# Shaping a nanobody against threonylcarbamoyl-AMP synthase

The starting design is a 121-residue nanobody that sits across two helical stretches, and the loop between them, on threonylcarbamoyl-AMP synthase from Coxiella burnetii.

Target sequence: MDDYTQSINDAVKCLRQGGVIAYPTEAVYGLGCDPFNHDAVAQLLTIKKRSIKKGFILIASEWKQVEPLTEPIDPKALARVFDTWPGPFTWTFPASKEAPHWITGQHSTIAIRVTAHPLAKLLCQRFAGPLISSSANQEGEPPIRDVKILRLVFGNKIDKTLEGPLGPTHRPTPIRDAITGEILRL

Starting nanobody: QVQLQESGGGLVQAGGSLRLSCTYSGQTSSITMLGWFRQAPGKERETVATIYVSSGKTQYADAVKGRFTISRDNAKDTVYLEMNSLKPEDTAVYYCASVNFGTSPRGGYNWGQGTQVTVSS

The two are predicted to dock like this:
């Protein structure tokens, strides 16, 4: 029987203290932190050598964790999004005023995934909120799928690593516009 | 499944007011968004007003902004549409609808039978 209880508890404690964690996702290891902790997000941007202008994807265990960060869209469009969730699909929504600018970057939208990955879901549930989900790589480098390589590349820059199996996909999740359905990234 | 029942439609003079009610039942804990839609003769169904269940955020069609108000009573499992300053172009069948999270395969999109609103000039 696989028991991740202590590892999840340690990762959640780290998140609440403003730390950066690594954790498995659908395709690759992700780096994440509390999206509402500005200092944690700044640390993550530094680790990734990433421009604040690019924004971040948020993952959640359920819609209500992220709904306040969005403005309402047409009900038929929302139902189409919900047909893909929980699942390995990222959608952009009109951002509400509650969405921090370091999450939206230079966009007027917020990118969200309600994940089906068991460990990522459990993290969001125990943290009781959404998490940043960014591929575990420095800007321009390939995403990392192997925890041993992750530890070699990032060393002590990551405060806690949650080890576990990746999901079944091999590419980063596609990103689509929730209003139009347009594919923004394959 | 969510079952939705509209009431409160009828005939009203231009400039008048009307309140629509929609009672919902069944798998109500999965409801994420409630809304009012309308379909006038010869036209496609259009969104009138929506409300997020959790946050209470609302959105309105431009044609009804400032005149219509959507609201929800959690205790009664009821969503309302208060319609003021009614115009003949508001004449339509009004539908209540819900969007549910976690119902597959087709988005958990439910609506009722509709209620007729007729605004006389």
């Amino acid at each position: 029987m696989d028991d991740y209880t202590q590892s999840i508890n340690d990762a959640v404690k780290c998140l609440r203290q403003g730390g950066v964690i690594a954790y498995p996702t659908e395709a690759v290891y992700g780096l994440g932190c509390d999206p509402f902790n500005h200092d944690a997000v700044a640390q993550l941007l530094t680790i990734k050598k990433r421009s604040i202008k690019k924004g971040f994807i948020l993952i959640a265990s359920e819609w209500k964790q992220v709904e306040p960060l969005t403005e309402p869209i047409d009900p038929k469009a929302l139902a189409r999004v919900f047909d893909t969730w929980p699942g390995p699909f990222t959608w952009t929504f009109p951002a509400s005023k509650e969405a921090p600018h370091w999450i939206t970057g230079q966009h007027s939208t917020i990118a969200i995934r309600v994940t089906a990955h068991p460990l990522a879901k459990l993290l969001c549930q125990r943290f009781a909120g959404p998490l940043i989900s960014s591929s575990a790589n420095q800007e321009g480098e390939p995403p990392i799928r192997d925890v041993k390589i992750l530890r070699l590349v990032f060393g002590n820059k990551i405060d806690k690593t949650l080890e576990g199996p990746l999901g079944p996909t091999h590419r980063p999740t596609p990103i689509r516009d929730a209003i139009t359905g347009e594919i923004l990234r394959l | 499944q969510v079952q939705l029942q509209e009431s409160g439609g009828g005939l009203v003079q231009a400039g008048g007011s009307l309140r629509l009610s929609c009672t919902y039942s069944g798998q109500t804990s999965s409801i994420t968004m409630l809304g009012w839609f309308r379909q006038a003769p010869g036209k496609e169904r259009e969104t009138v007003a929506t409300i997020y269940v959790s946050s209470g955020k609302t959105q309105y069609a431009d044609a009804v902004k400032g005149r219509f108000t959507i609201s929800r009573d959690n205790a009664k499992d009821t969503v309302y549409l208060e319609m003021n300053s009614l115009k003949p172009e508001d004449t339509a069948v009004y539908y209540c609808a819900s969007v549910n999270f976690g119902t597959s395969p087709r988005g958990g999109y439910n609506w009722g039978q509709g209620t007729q609103v007729t605004v006389s000039s």

All structures and effects on binding here are computed from predictions of the interface, not measured. Numbering is sequential along each chain and follows no antibody scheme.

The binder's CDR3 loop lays V99 and F101 on a hydrophobic patch around target F82. In CDR2, Y52 and S55 hydrogen-bond to target T70 and E67, respectively. M33 of CDR1 and F37 of the framework meet target P75.

## CDR3 and the helix around target A79

What does T to G at position 103 do? It is predicted to stabilize the complex, and it is carried forward. Neither residue keeps a steady contact with the target, so local contacts do not explain the gain, though glycine may let CDR3 bend more easily. Elsewhere, binder Y52 trades its hydrogen bond with target T70 for one with the backbone of target I73.

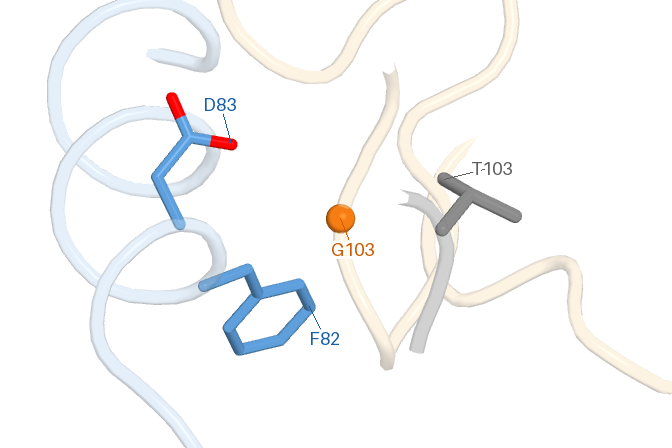
T (gray) to G (orange) at position 103, with target F82 and D83 in blue. Throughout, dashed lines are the polar contacts of just the one model drawn; the text goes by what most predictions agree on, which may be fewer bonds.

What comes of combining S to L at position 54, N to S at position 100 and G to P at position 108? The mutant is computed to be favorable and becomes the best design so far. Where the old residues only grazed the surface, L54 in CDR2 rests on target E67 and P68, and P108 on target A79, F82 and D83. Position 100 stays marginal. Added packing plausibly helps, but no single substitution can take the credit.

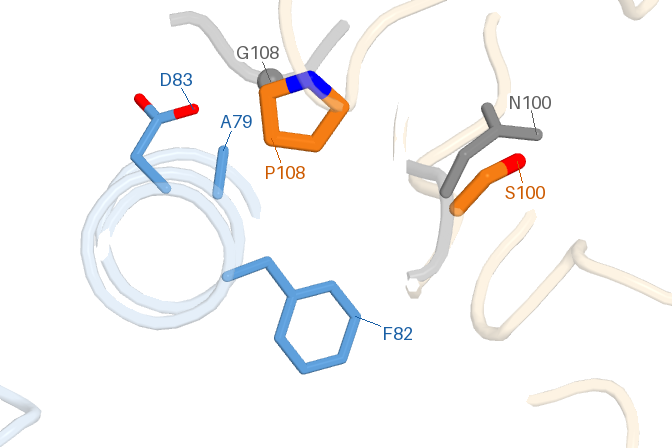
G to P at position 108 and N to S at position 100, with target A79, F82 and D83.

How does P to Y at position 108 fare? It is predicted to destabilize the complex greatly, so proline stays. The mutant has no reliable modelled placement. A large, rigid aromatic ring may not fit where proline lies against target A79, F82 and D83.

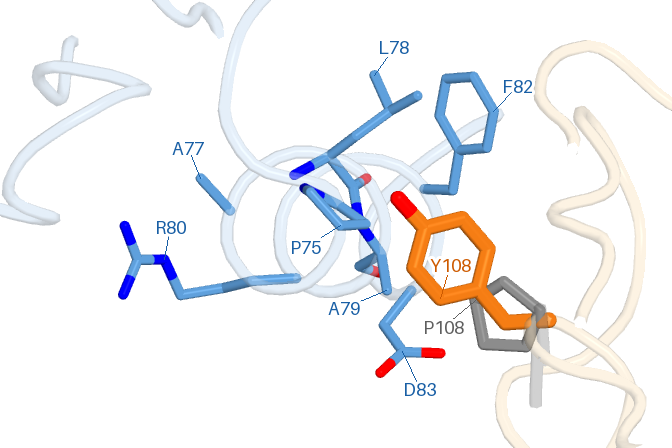
P to Y at position 108, laid onto the earlier pose, with target A79, F82 and D83.

What about T to S at position 32 with Y to I at position 109? The pair is predicted to stabilize the complex, and both are kept. In CDR1, S32 holds on to target F82 but leaves target W63. I109 gives up tyrosine's hydrogen bonds to the target backbone at P75 and K76, and lies against target P75 and A79. Isoleucine may suit that nonpolar surface, although the two effects cannot be separated.

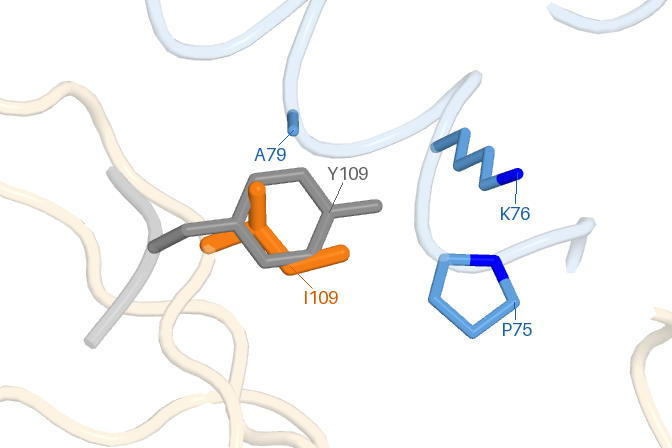
Y to I at position 109, with target P75, K76 and A79.

Does P to L at position 108 matter? Predicted stability is about the same, and proline is retained. Leucine only brushes target A79, while binder R106 gains contact with target D83 and hydrogen bonds to the backbone of target W85 and P86. These may offset the lost proline packing.

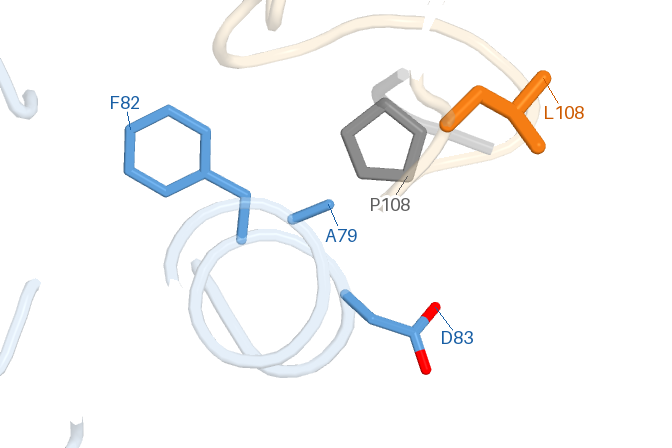
P to L at position 108, with target A79, F82 and D83.

## Around target W63 and E67

What follows from L to Q at position 54? It is computed to be roughly neutral, and leucine stays. Glutamine preserves the contacts with target K64 and E67, including a hydrogen bond from the binder's backbone. It loses target P68, which binder S55 picks up.

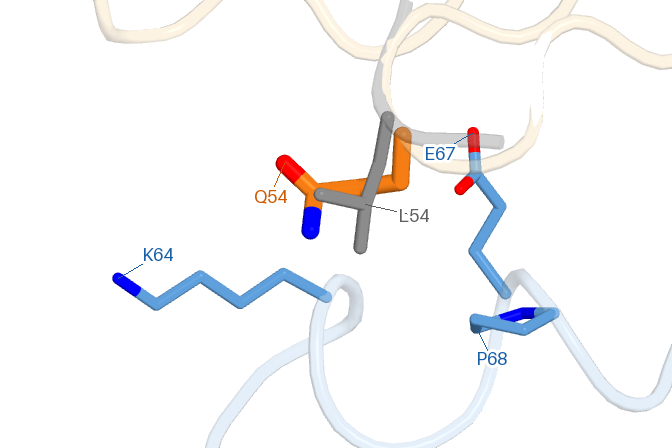
L to Q at position 54, with target K64, E67 and P68.

How do S to R at position 32, Y to L at position 52 and P to D at position 108 work together? They are computed to be strongly unfavorable and are dropped. R32 gains a salt bridge to target E62, but L52 lacks tyrosine's hydrogen bonds to target T70 and E71, and D108 loses nearly all of proline's packing. Those losses may outweigh the new charge pairing.

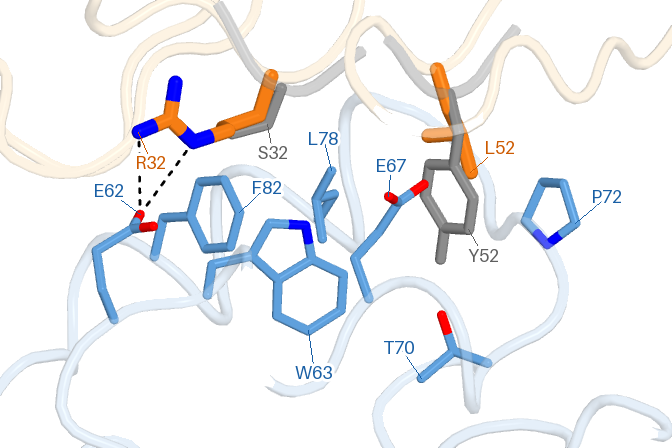
Y to L at position 52 and S to R at position 32, with target E62, W63, T70 and F82.

What is the effect of S to G at position 32? Predicted stability hardly moves, and serine remains. Glycine loses the contact with target F82 and only skims target W63 and E67, suggesting that the serine side chain contributes little.

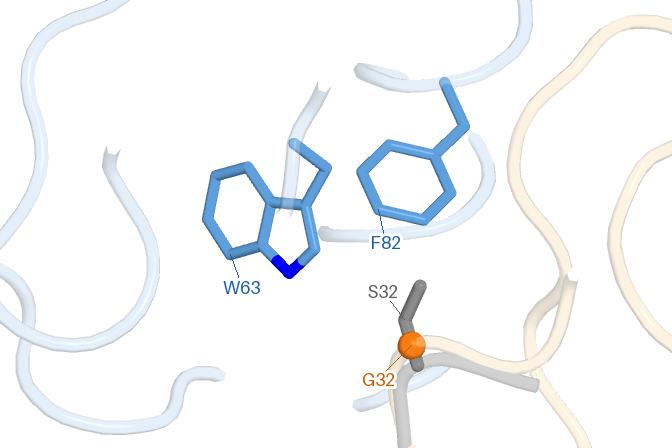
S to G at position 32, with target W63 and F82.

What happens with S to D at position 55 and F to L at position 101? The mutant is predicted to destabilize the complex severely and is set aside. It cannot be placed with confidence, so only the old contacts offer clues. Aspartate may repel target E67, serine's hydrogen-bond partner, and leucine may underfill the site that phenylalanine occupies among target W63, F82 and W85.

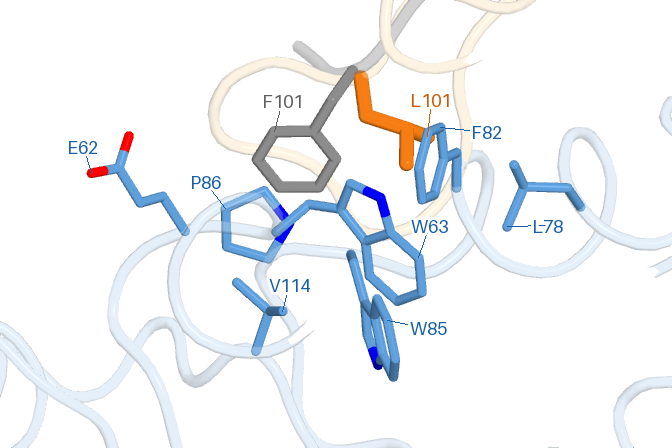
F to L at position 101, laid onto the earlier pose, with target W63, F82 and W85.

And K to F at position 57, V to W at position 99 and F to Y at position 101? This combination is computed to be highly unfavorable and is not kept. No dependable pose emerges. F57 cannot form lysine's salt bridge to target E98, W99 may crowd target L78 and A79, and Y101 brings a hydroxyl to a largely nonpolar site. Any of these could be responsible.

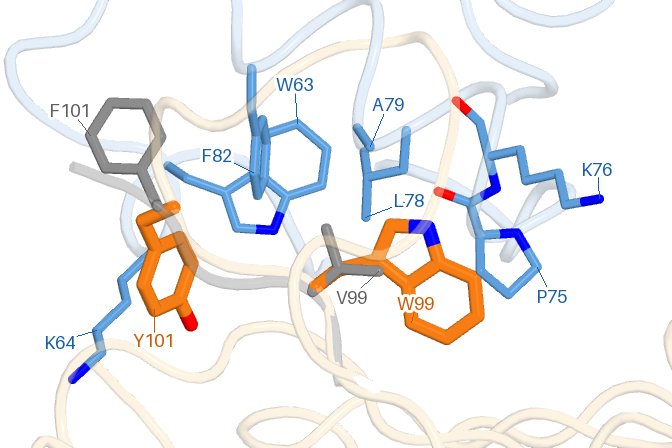
F to Y at position 101 and V to W at position 99, laid onto the earlier pose, with target W63, L78, A79 and F82.

What results from L to R at position 54 with S to E at position 55? The pair is predicted to destabilize the complex greatly and is discarded. R54 puts a positive charge near target K64, and both positions lose their hydrogen bonds to target E67. Repulsion and lost anchoring are both plausible causes.

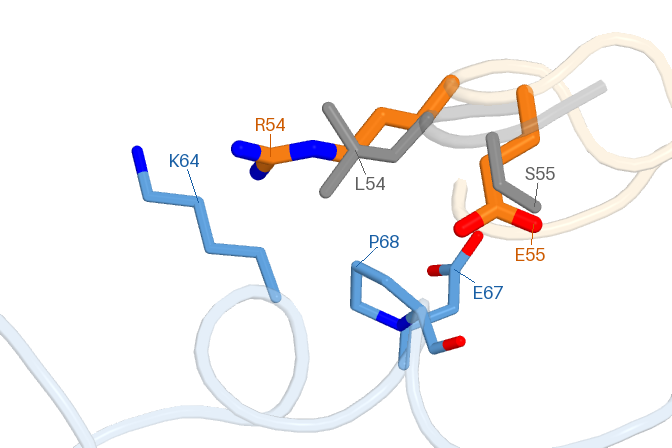
L to R at position 54 and S to E at position 55, with target K64, E67 and P68.

## The aromatic patch around target F82

How does Q to M at position 59 with F to W at position 101 compare? It is computed to be about level with the best design so far, which stands. M59 in CDR2 keeps target P72 and adds target I73. W101 meets the same target residues as phenylalanine, so the patch appears to accept a larger aromatic ring.

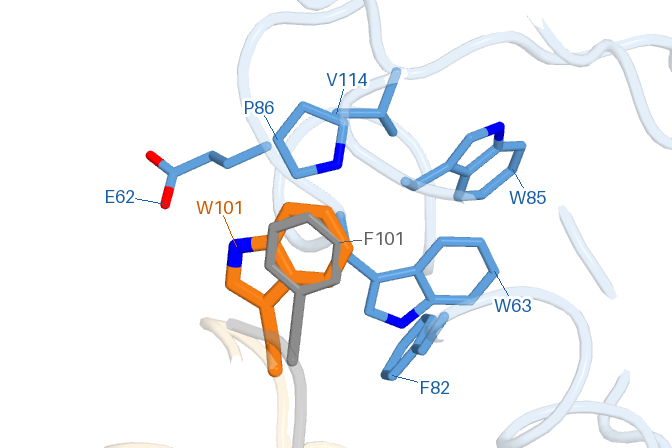
F to W at position 101, with target W63, F82, W85, P86 and V114.

What do F to D at position 101 and I to R at position 109 bring? They are computed to be strongly unfavorable, and neither is adopted. D101 retains only target W63 and F82, R109 makes no lasting contact, and binder P108 loses its packing too. Placing charges against nonpolar surfaces probably costs more than a new salt bridge from binder R106 to target D83 returns.

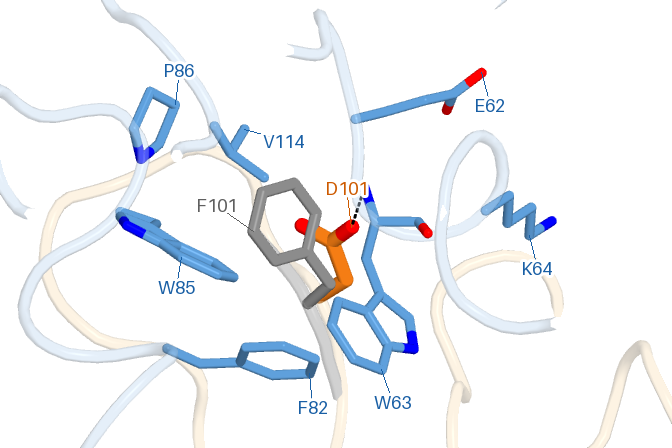
F to D at position 101, with target W63, F82, W85 and V114.

## CDR1, CDR2 and the target's connecting loop

Does M to S at position 33 make a difference? Little change in stability is predicted, and methionine stays. It covers target P72, P75 and L78, whereas serine scarcely reaches the latter two. That packing seems dispensable.

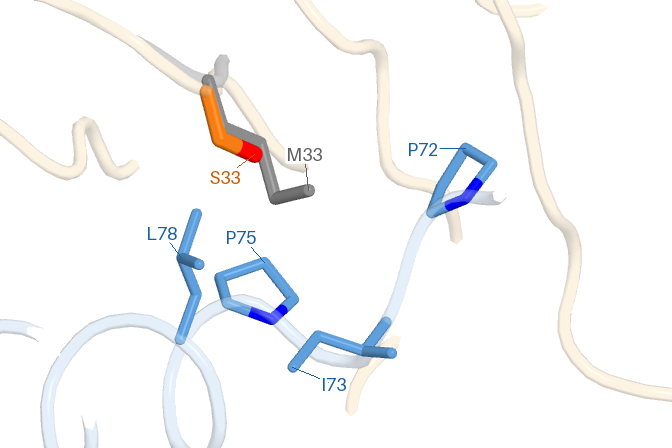
M to S at position 33, with target P72, P75 and L78.

What about Y to F at position 52 with I to T at position 109? The mutant is predicted to destabilize the complex sharply and is dropped. Its placement is uncertain. Phenylalanine lacks the hydroxyl that can bond to target T70 and the backbone of target E71, while threonine offers target P75 and A79 less nonpolar surface. Either loss may matter.

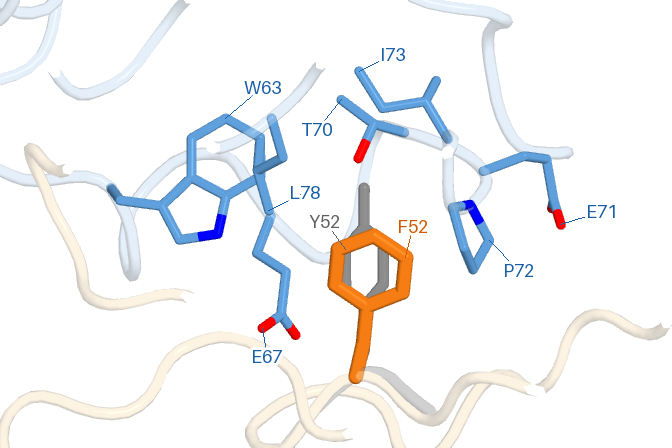
Y to F at position 52, laid onto the earlier pose, with target T70, E71 and P72.

How do Y to R at position 52 and V to Y at position 53 fare? They are computed to be unfavorable and are not carried forward. R52 forms a salt bridge with target E67 and still bonds to target T70, but loses tyrosine's contacts with target W63 and E71. Y53 finds no steady partner. The new polar links may not make up for the ring's packing.

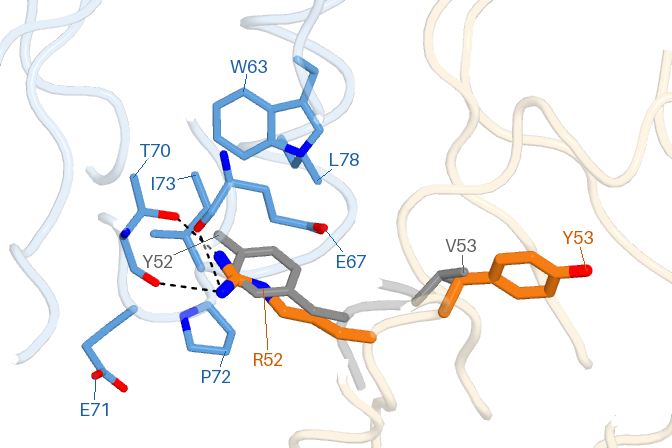
Y to R at position 52 and V to Y at position 53, with target W63, E67 and T70.

What does S to A at position 32 change? It is computed to be essentially neutral, so serine is retained. Both residues touch target F82, which suggests that the hydroxyl is unnecessary.

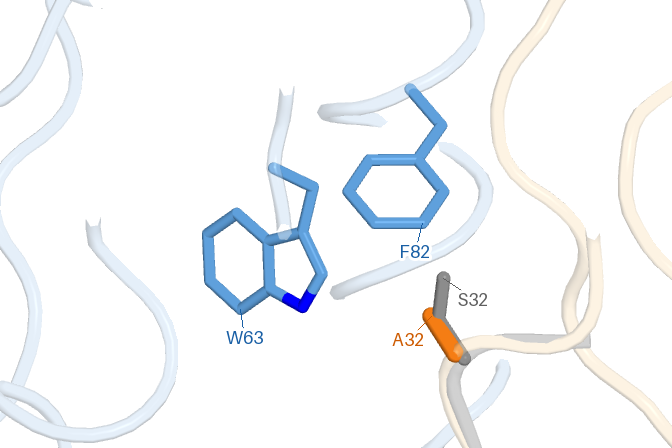
S to A at position 32, with target W63 and F82.

## The whole interface

The best design overall carries T to S at position 32, S to L at position 54, N to S at position 100, T to G at position 103, G to P at position 108 and Y to I at position 109. It is computed to be far more favorable than the start, with a confidently predicted interface.

Final sequence: QVQLQESGGGLVQAGGSLRLSCTYSGQTSSISMLGWFRQAPGKERETVATIYVLSGKTQYADAVKGRFTISRDNAKDTVYLEMNSLKPEDTAVYYCASVSFGGSPRGPINWGQGTQVTVSS

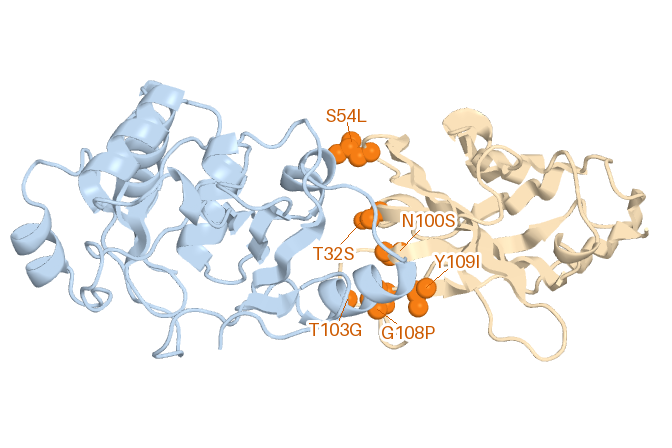
The final complex, with the target in pale blue, the binder in pale orange and the side chains that differ from the start as orange spheres.

The predictions favor a binder with two aromatic anchors: phenylalanine or tryptophan at position 101, against target W63, F82 and W85, and tyrosine at position 52, packing and hydrogen-bonding along the target loop at T70. Around them they favor compact nonpolar residues (V99, P108 and I109) on the helix bearing target A79, S55 beside target E67, K57 near target E98, and glycine at position 103. Much of this evidence comes from combined substitutions, so individual roles remain inferences.

There is latitude at binder position 32 (serine, alanine or glycine), 33 (methionine or serine), 54 (leucine or glutamine) and 108 (proline or leucine). The predictions argue against tyrosine at position 108 and, less directly, against replacing Y52, adding bulk at 99, putting charges at 101 or 109, and setting like charges beside target K64 or E67.